Q: The target is a bacterial DDE-type integrase/transposase/recombinase: QNLLNQKFNPDKPNQVWSTDFTYISIGYKKYVYLCAILDLYSRKCIAWKLSHHMDAKLACDTLELALNKRKIEETLLFHSDQGSQFKARELRKIIDDNTIMHSFSKPGYPYE

The starting antibody Fv, numbered sequentially along each chain, is: VH: QVQLVQSGAEVKKPGSSVKVSCKASGGTFSNRYVSWVRQAPGQGLEWMGGILSFFDVINYAQKFQGRVTITADESSAYMELSSLRSEDTAVYYCATDLPFRWFLGLFYWGQGTLVTVSS VL: DIQMTQSPSTLSASVGDRVTITCRASQNIKKYLAWYQQKPGKAPNLLIYKASTLQTGVPSRFSGSGSGTEFTLTISSLQPDDLATYYCQQGRKLITFGQGTKVEVK

Predicted complex (target, then binder):
Amino acid sequence: QNLLNQKFNPDKPNQVWSTDFTYISIGYKKYVYLCAILDLYSRKCIAWKLSHHMDAKLACDTLELALNKRKIEETLLFHSDQGSQFKARELRKIIDDNTIMHSFSKPGYPYE
Amino acid sequence: QVQLVQSGAEVKKPGSSVKVSCKASGGTFSNRYVSWVRQAPGQGLEWMGGILSFFDVINYAQKFQGRVTITADESSAYMELSSLRSEDTAVYYCATDLPFRWFLGLFYWGQGTLVTVSS
Amino acid sequence: DIQMTQSPSTLSASVGDRVTITCRASQNIKKYLAWYQQKPGKAPNLLIYKASTLQTGVPSRFSGSGSGTEFTLTISSLQPDDLATYYCQQGRKLITFGQGTKVEVK
């Protein structure tokens, strides 16, 4: 079960966003990485991007895309795992420039 | 509406620590950011730090970094201040916001806890 | 840190007067500004959040305005119950309070 879904019932859009990386096979030992951002109020995928690199740029580009699609008028919680791409200075700058609180899942804990 | 009830007044010696508790009733700290704010006699309000425990978000004001520890669960929050000095004599408040509406304002306040640090 | 500066530090006014308190932020805080009232021996009470939204139960003689770096709290007709110290607070980057404005009877 999704622990965020069980513990938190946002009552408006743009209160809690969740993000994750996954990979998609495109051939023998060939993958692309998907970064997706989900609004936990609607369970709607706000933004996604693909890249050959699982890096901070992919995370930053996806977050910027989501912020371009949604008007953020109150503090937003952005929840990610503890991957290095989510701890990067570039991403922290986007978070600091927008009114965003960044939350991380616990190490080794299944993320949702 | 949530109500916040704090632990009682304390008298402490310099160099010791104090831990102030804050209990929520009529609601929980789920999805609420809980702040600790102090006020020395005759002085203004000073934010010390806060916690959103369900998301493991903890923040400390720079002035208190290294001396303050803030913890919480769904019904109780705690602030511990170490290496006490006479300048730490103050009323300590817990305060919280509305669920999911963080940093808009401190909607609910505890009654305050007087901590007196004297030799 | 975002610094919050209130003026004046002390204000003397008569019942019925229009009272204005200003609050200046060292950085753009958009509308992430709250106002509090505190009476001696009591915890502060939230009056206004998001610069201009009145908290439930706050008399309509209180109003707030501003955005960015300059904000005002106005009491349209001062009442005896309004004698208190008033604080602004920014919420754009963590929390910082102004130093307070004490409103006294003339």

A: All structures and binding effects here are computed by a model rather than measured.

Q: Heavy Phe55, in CDR-H2, rests against target Leu4, Phe8, Val16, Leu77 and His79. How does F55W alter the predicted interaction?

A: It enhances it, and this candidate becomes the reference. Trp55 keeps target Val16, Leu77 and His79 and adds a backbone hydrogen bond to Ser103, while heavy Asp56 gains a salt bridge with target Lys106. The larger ring may seat the loop better on this mostly hydrophobic patch.

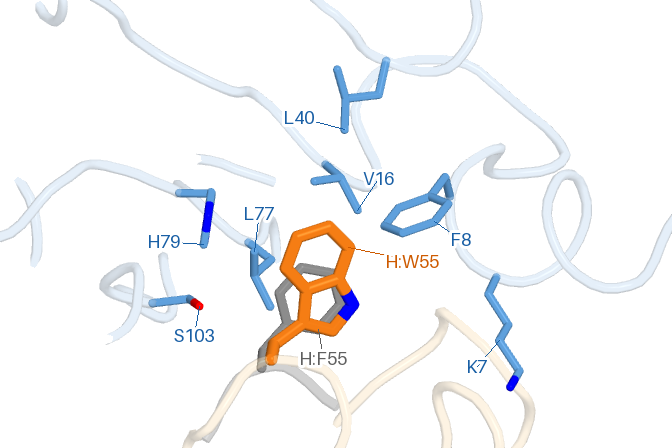
Heavy F55W near target Val16, Leu77, His79 and Ser103, with the old side chain gray, the new one orange and target residues blue. Here and below, any dashes link polar atoms that lie close in one sampled model; a bond that most other predictions lack is treated as absent in the text.

Q: Heavy Leu52 touches target Met101. Heavy Arg101, in CDR-H3, forms a salt bridge with target Glu74 and lies near the like-charged Lys12. Is L52F+R101E a predicted improvement or regression?

A: A large regression, with no reliable bound arrangement to inspect. Glutamate could repel target Glu74, but either mutation might be responsible.

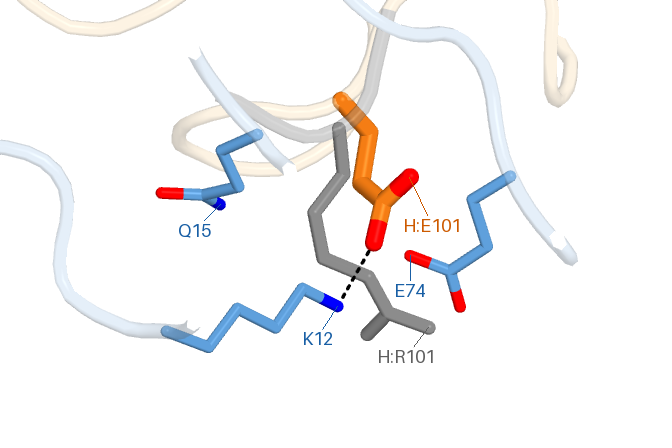
Heavy R101E with target Lys12, Gln15 and Glu74.

Q: Heavy Phe54 contacts target Lys7 and Phe8. Light Tyr32, in CDR-L1, contacts target Glu74 and Thr99 and hydrogen-bonds to the Glu73 backbone. If built, would heavy F54Q + light Y32R beat the reference?

A: Probably not; they are predicted to be even, so the reference stays. Gln54 hydrogen-bonds to the target's Lys7 backbone and Arg32 to its Thr75, but light Lys50 loses its salt bridge with target Glu74. Gains and losses may cancel.

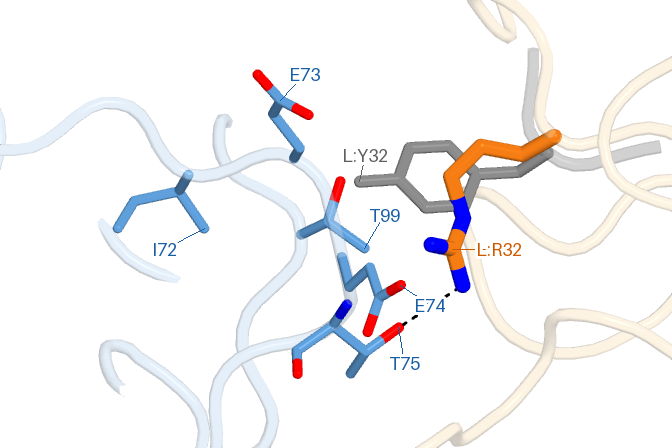
Light Y32R with target Glu73, Glu74, Thr75 and Thr99.

Q: Heavy Arg101 pairs with target Glu74. Light Arg92, in CDR-L3, hydrogen-bonds to target Thr99 and the Asp97 backbone. Is predicted binding better after heavy R101I + light R92P?

A: No, it is far worse. Ile101 only grazes the target, and Pro92 touches target Thr99 without either hydrogen bond. The missing salt bridge could matter, as could proline's constraint on the loop.

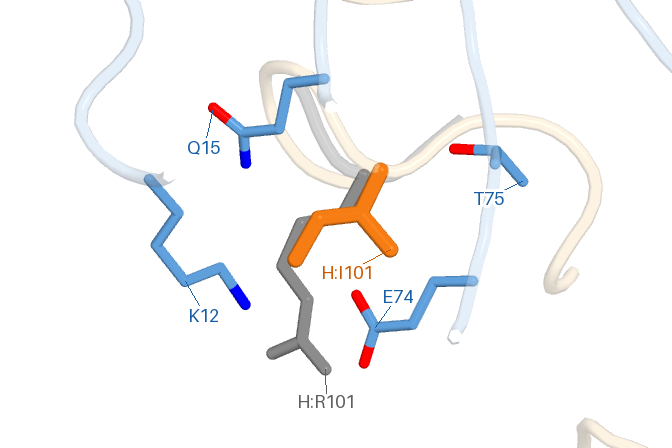
Heavy R101I with target Lys12, Gln15, Glu74 and Thr75.

Q: Does heavy L52F alone, replacing the leucine against target Met101, hold the target more tightly?

A: Seemingly not; its predicted grip loosens sharply. Phe52 meets target Phe8 and Leu77 instead, and heavy Phe100 loses target Val16. The ring probably crowds its neighbors, which could also account for L52F+R101E.

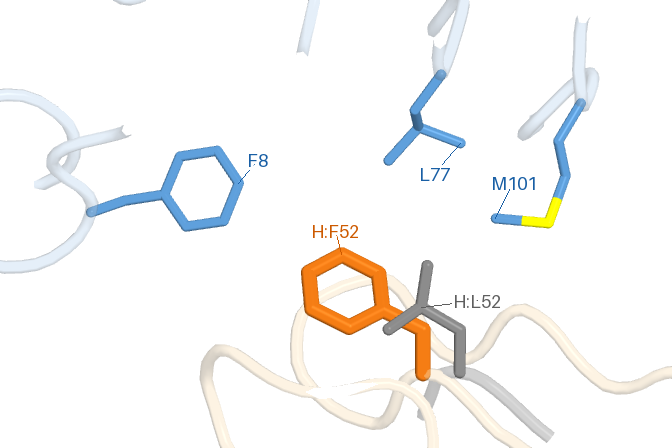
Heavy L52F with target Phe8, Leu77 and Met101.

Q: Heavy Phe54 lies against target Lys7 and Phe8, and heavy Asp56 pairs with target Lys106. Is F54Y+D56Y likely to make the binder stickier?

A: Yes, it is predicted to be stickier and becomes the reference. Tyr56 lies along target Ser105 and Lys106, while Tyr54 makes no consistent contact. Packing may make up for the lost salt bridge, but neither mutation can take sole credit.

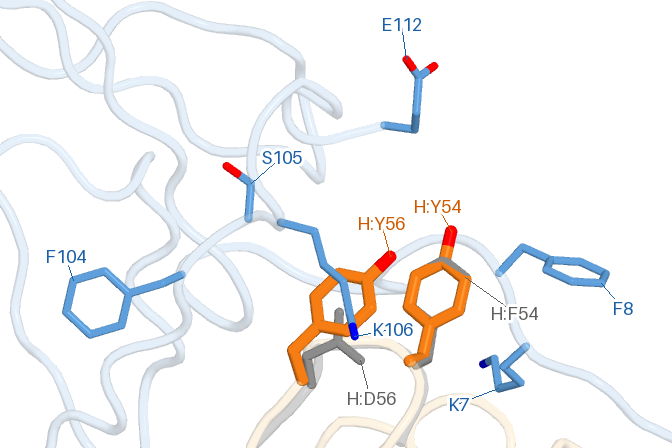
Heavy F54Y+D56Y with target Lys7, Phe8, Ser105 and Lys106.

Q: Light Tyr32 now touches target Glu74 and Thr99, hydrogen-bonding to the latter. How does Y32L alter the predicted interaction?

A: It enhances it, and the mutation is carried forward. Leu32 only brushes the target, but heavy Ser30 and Tyr54 gain target Phe8, and heavy Trp102 gains target Val16. Less bulk here may let the heavy loops settle closer.

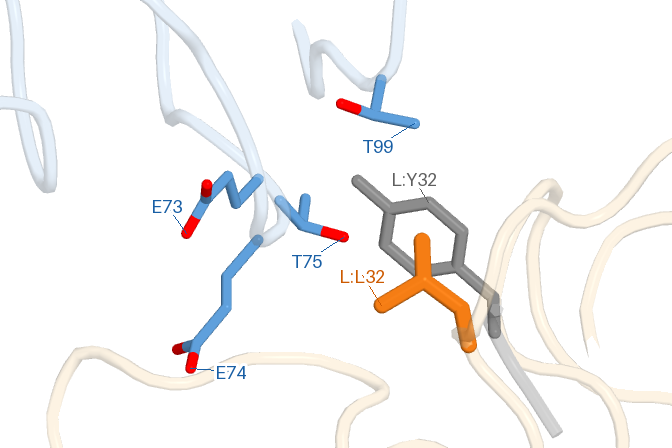
Light Y32L with target Glu73, Glu74 and Thr99.

Q: Heavy Leu52 touches target Met101, and heavy Phe100, in CDR-H3, spans target Lys7 through Pro10, Gln15 and Val16. Is L52F+F100L a predicted improvement or regression?

A: A large regression. Phe52 shifts to target Phe8, and Leu100 keeps only Phe8 and Pro10, plus a backbone hydrogen bond to Gln15. L52F was already costly alone, so the leucine's share is unclear.

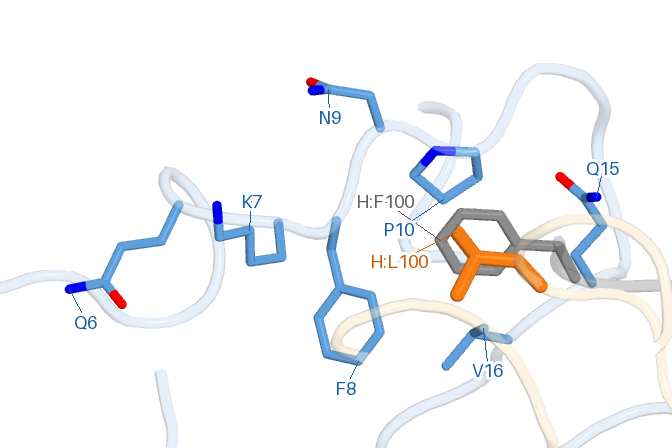
Heavy F100L with target Phe8, Pro10, Gln15 and Val16.

Q: Heavy Val57, in CDR-H2, sits against target Met101 and Ser103. If built, would V57D beat the reference?

A: Probably not; it is predicted to fall short. Asp57 keeps only target Met101, which heavy Tyr33 no longer touches. A charge beside that nonpolar side chain likely sheds water without finding a partner.

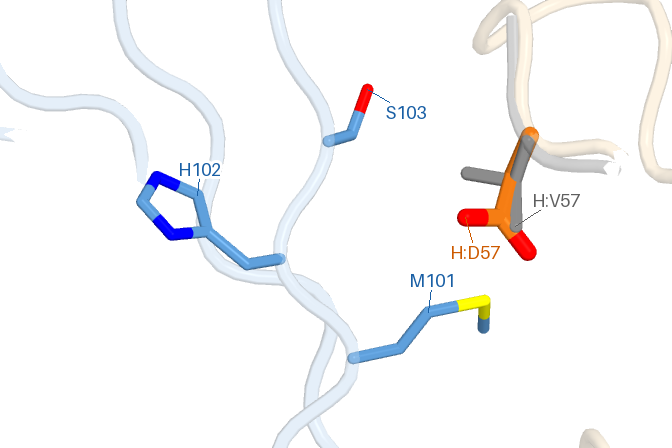
Heavy V57D with target Met101, His102 and Ser103.

Q: Heavy Phe100 covers the target's surface around Phe8, Pro10 and Val16, while light Leu32 skims Glu73, Glu74 and Thr99. Is predicted binding better after heavy F100M + light L32Y?

A: No, it is worse. Met100 reaches only target Pro10, and Tyr32 returns to target Glu74 and Thr99. Losing the broad ring plausibly hurts, but this candidate also undoes a favorable mutation.

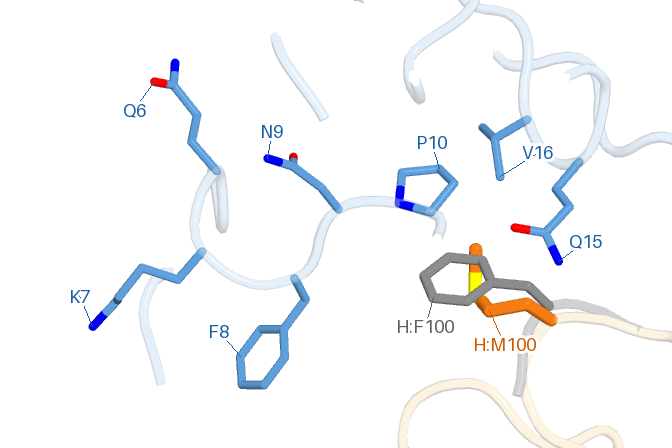
Heavy F100M with target Phe8, Pro10, Gln15 and Val16.

Q: Heavy Tyr56 leans on target Lys106. Does Y56V hold the target more tightly?

A: Seemingly not; its predicted grip is similar, and tyrosine stays. Val56 has no lasting contact, while heavy Pro99 picks up target Lys7. The packing against Lys106 appears dispensable.

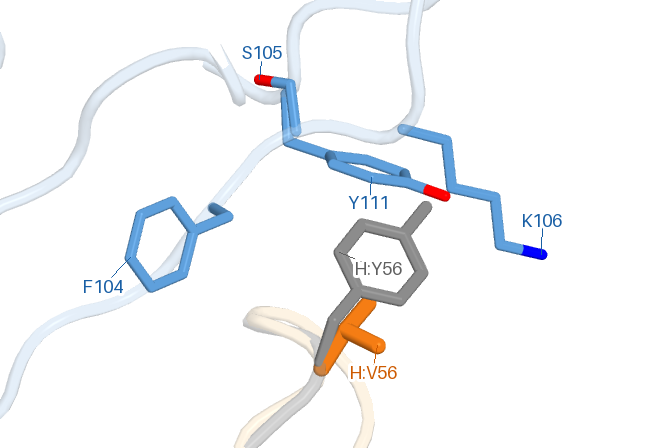
Heavy Y56V with target Ser105 and Lys106.

Q: Light Arg92 touches target Thr99 and hydrogen-bonds to the Asp97 backbone. Is R92L likely to make the binder stickier?

A: No, predicted binding is essentially unchanged, and arginine stays. Leu92 keeps target Thr99 without the hydrogen bond, and light Lys30 gains one to the target's Ile72 backbone. Arginine seems unnecessary here, which points to Ile101 or the proline itself in the earlier pair.

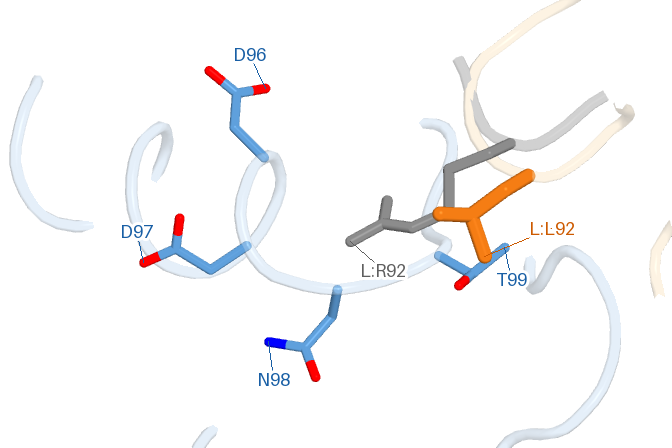
Light R92L with target Asp97 and Thr99.

Q: Heavy Ser30, in CDR-H1, contacts target Phe8. How does S30K alter the predicted interaction?

A: It leaves it about the same, so the mutation is not kept. Lys30 just brushes target Lys7, while heavy Trp55 picks up target Phe8. This position probably contributes little.

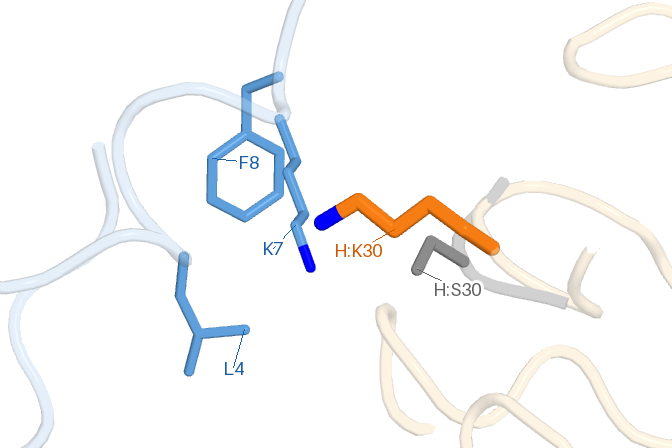
Heavy S30K with target Leu4, Lys7 and Phe8.

Q: Is heavy L52G, removing the side chain that meets target Met101, a predicted improvement or regression?

A: A regression, though milder than with phenylalanine. Gly52 has no stable contact, and heavy Trp102 loses target Val16. Glycine likely leaves a gap or loosens the loop, so a medium side chain seems to fit best.

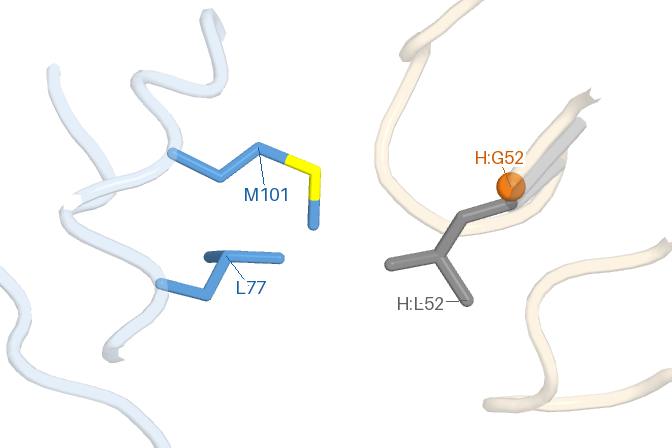
Heavy L52G with target Leu77 and Met101.

Q: Heavy Phe103, in CDR-H3, lies against target Thr75 and Met101. If built, would F103T beat the reference?

A: Probably not; it is predicted to fall short. Thr103 hydrogen-bonds to target Thr75, but it and heavy Leu52 both lose target Met101, and heavy Trp102 loses its backbone bond to Thr75. The new polar contact apparently cannot replace that packing.

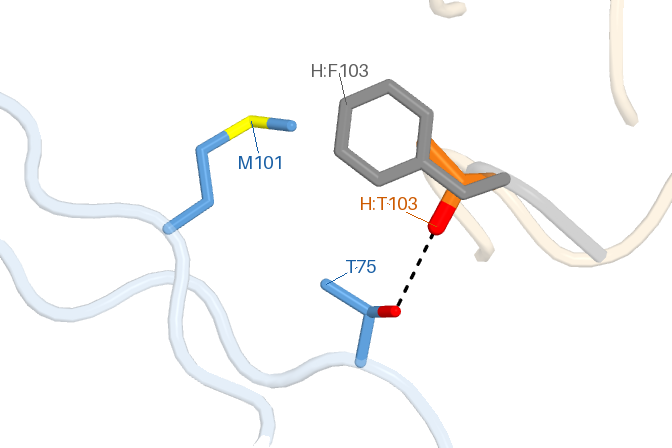
Heavy F103T with target Thr75 and Met101.

Q: Which candidate is best overall?

A: The one with heavy F54Y+F55W+D56Y and light Y32L. It is predicted to bind far better than the start, with a confidently modelled interface.

Its sequence is: VH: QVQLVQSGAEVKKPGSSVKVSCKASGGTFSNRYVSWVRQAPGQGLEWMGGILSYWYVINYAQKFQGRVTITADESSAYMELSSLRSEDTAVYYCATDLPFRWFLGLFYWGQGTLVTVSS VL: DIQMTQSPSTLSASVGDRVTITCRASQNIKKLLAWYQQKPGKAPNLLIYKASTLQTGVPSRFSGSGSGTEFTLTISSLQPDDLATYYCQQGRKLITFGQGTKVEVK

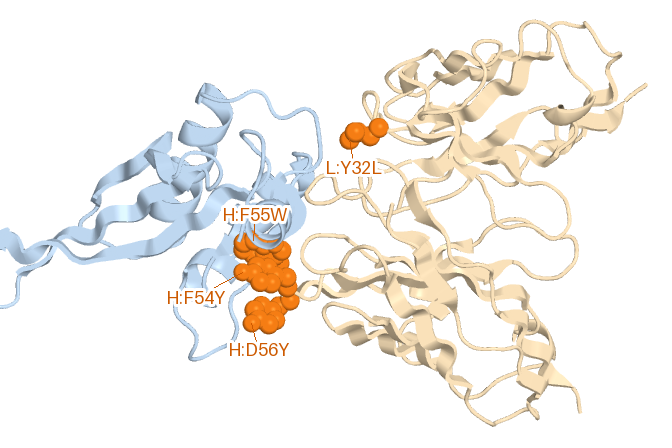
The final complex, with the target pale blue, the binder pale orange and side chains that differ from the start as orange spheres.

Q: What does this target want from a binder?

A: The predictions favor hydrophobic coverage by CDR-H2 and CDR-H3. Heavy Trp55 suits target Val16, Leu77 and His79. Around target Met101, they favor a medium aliphatic side chain at heavy 52, a nonpolar one at 57 and an aromatic one at 103.

Heavy Phe100 over target Phe8 and Pro10, and heavy Arg101 paired with target Glu74, look worth keeping, though neither was changed alone. Heavy Trp102 and light Lys50 also contact the target but were never varied. Light 32 does better with leucine than tyrosine, and the tyrosines at heavy 54 and 56 help as a pair. Heavy 30, heavy 56 and light 92 each tolerate a quite different residue.

The predictions argue against phenylalanine or glycine at heavy 52, and against trading nonpolar packing on target Met101 for a charged or small polar side chain.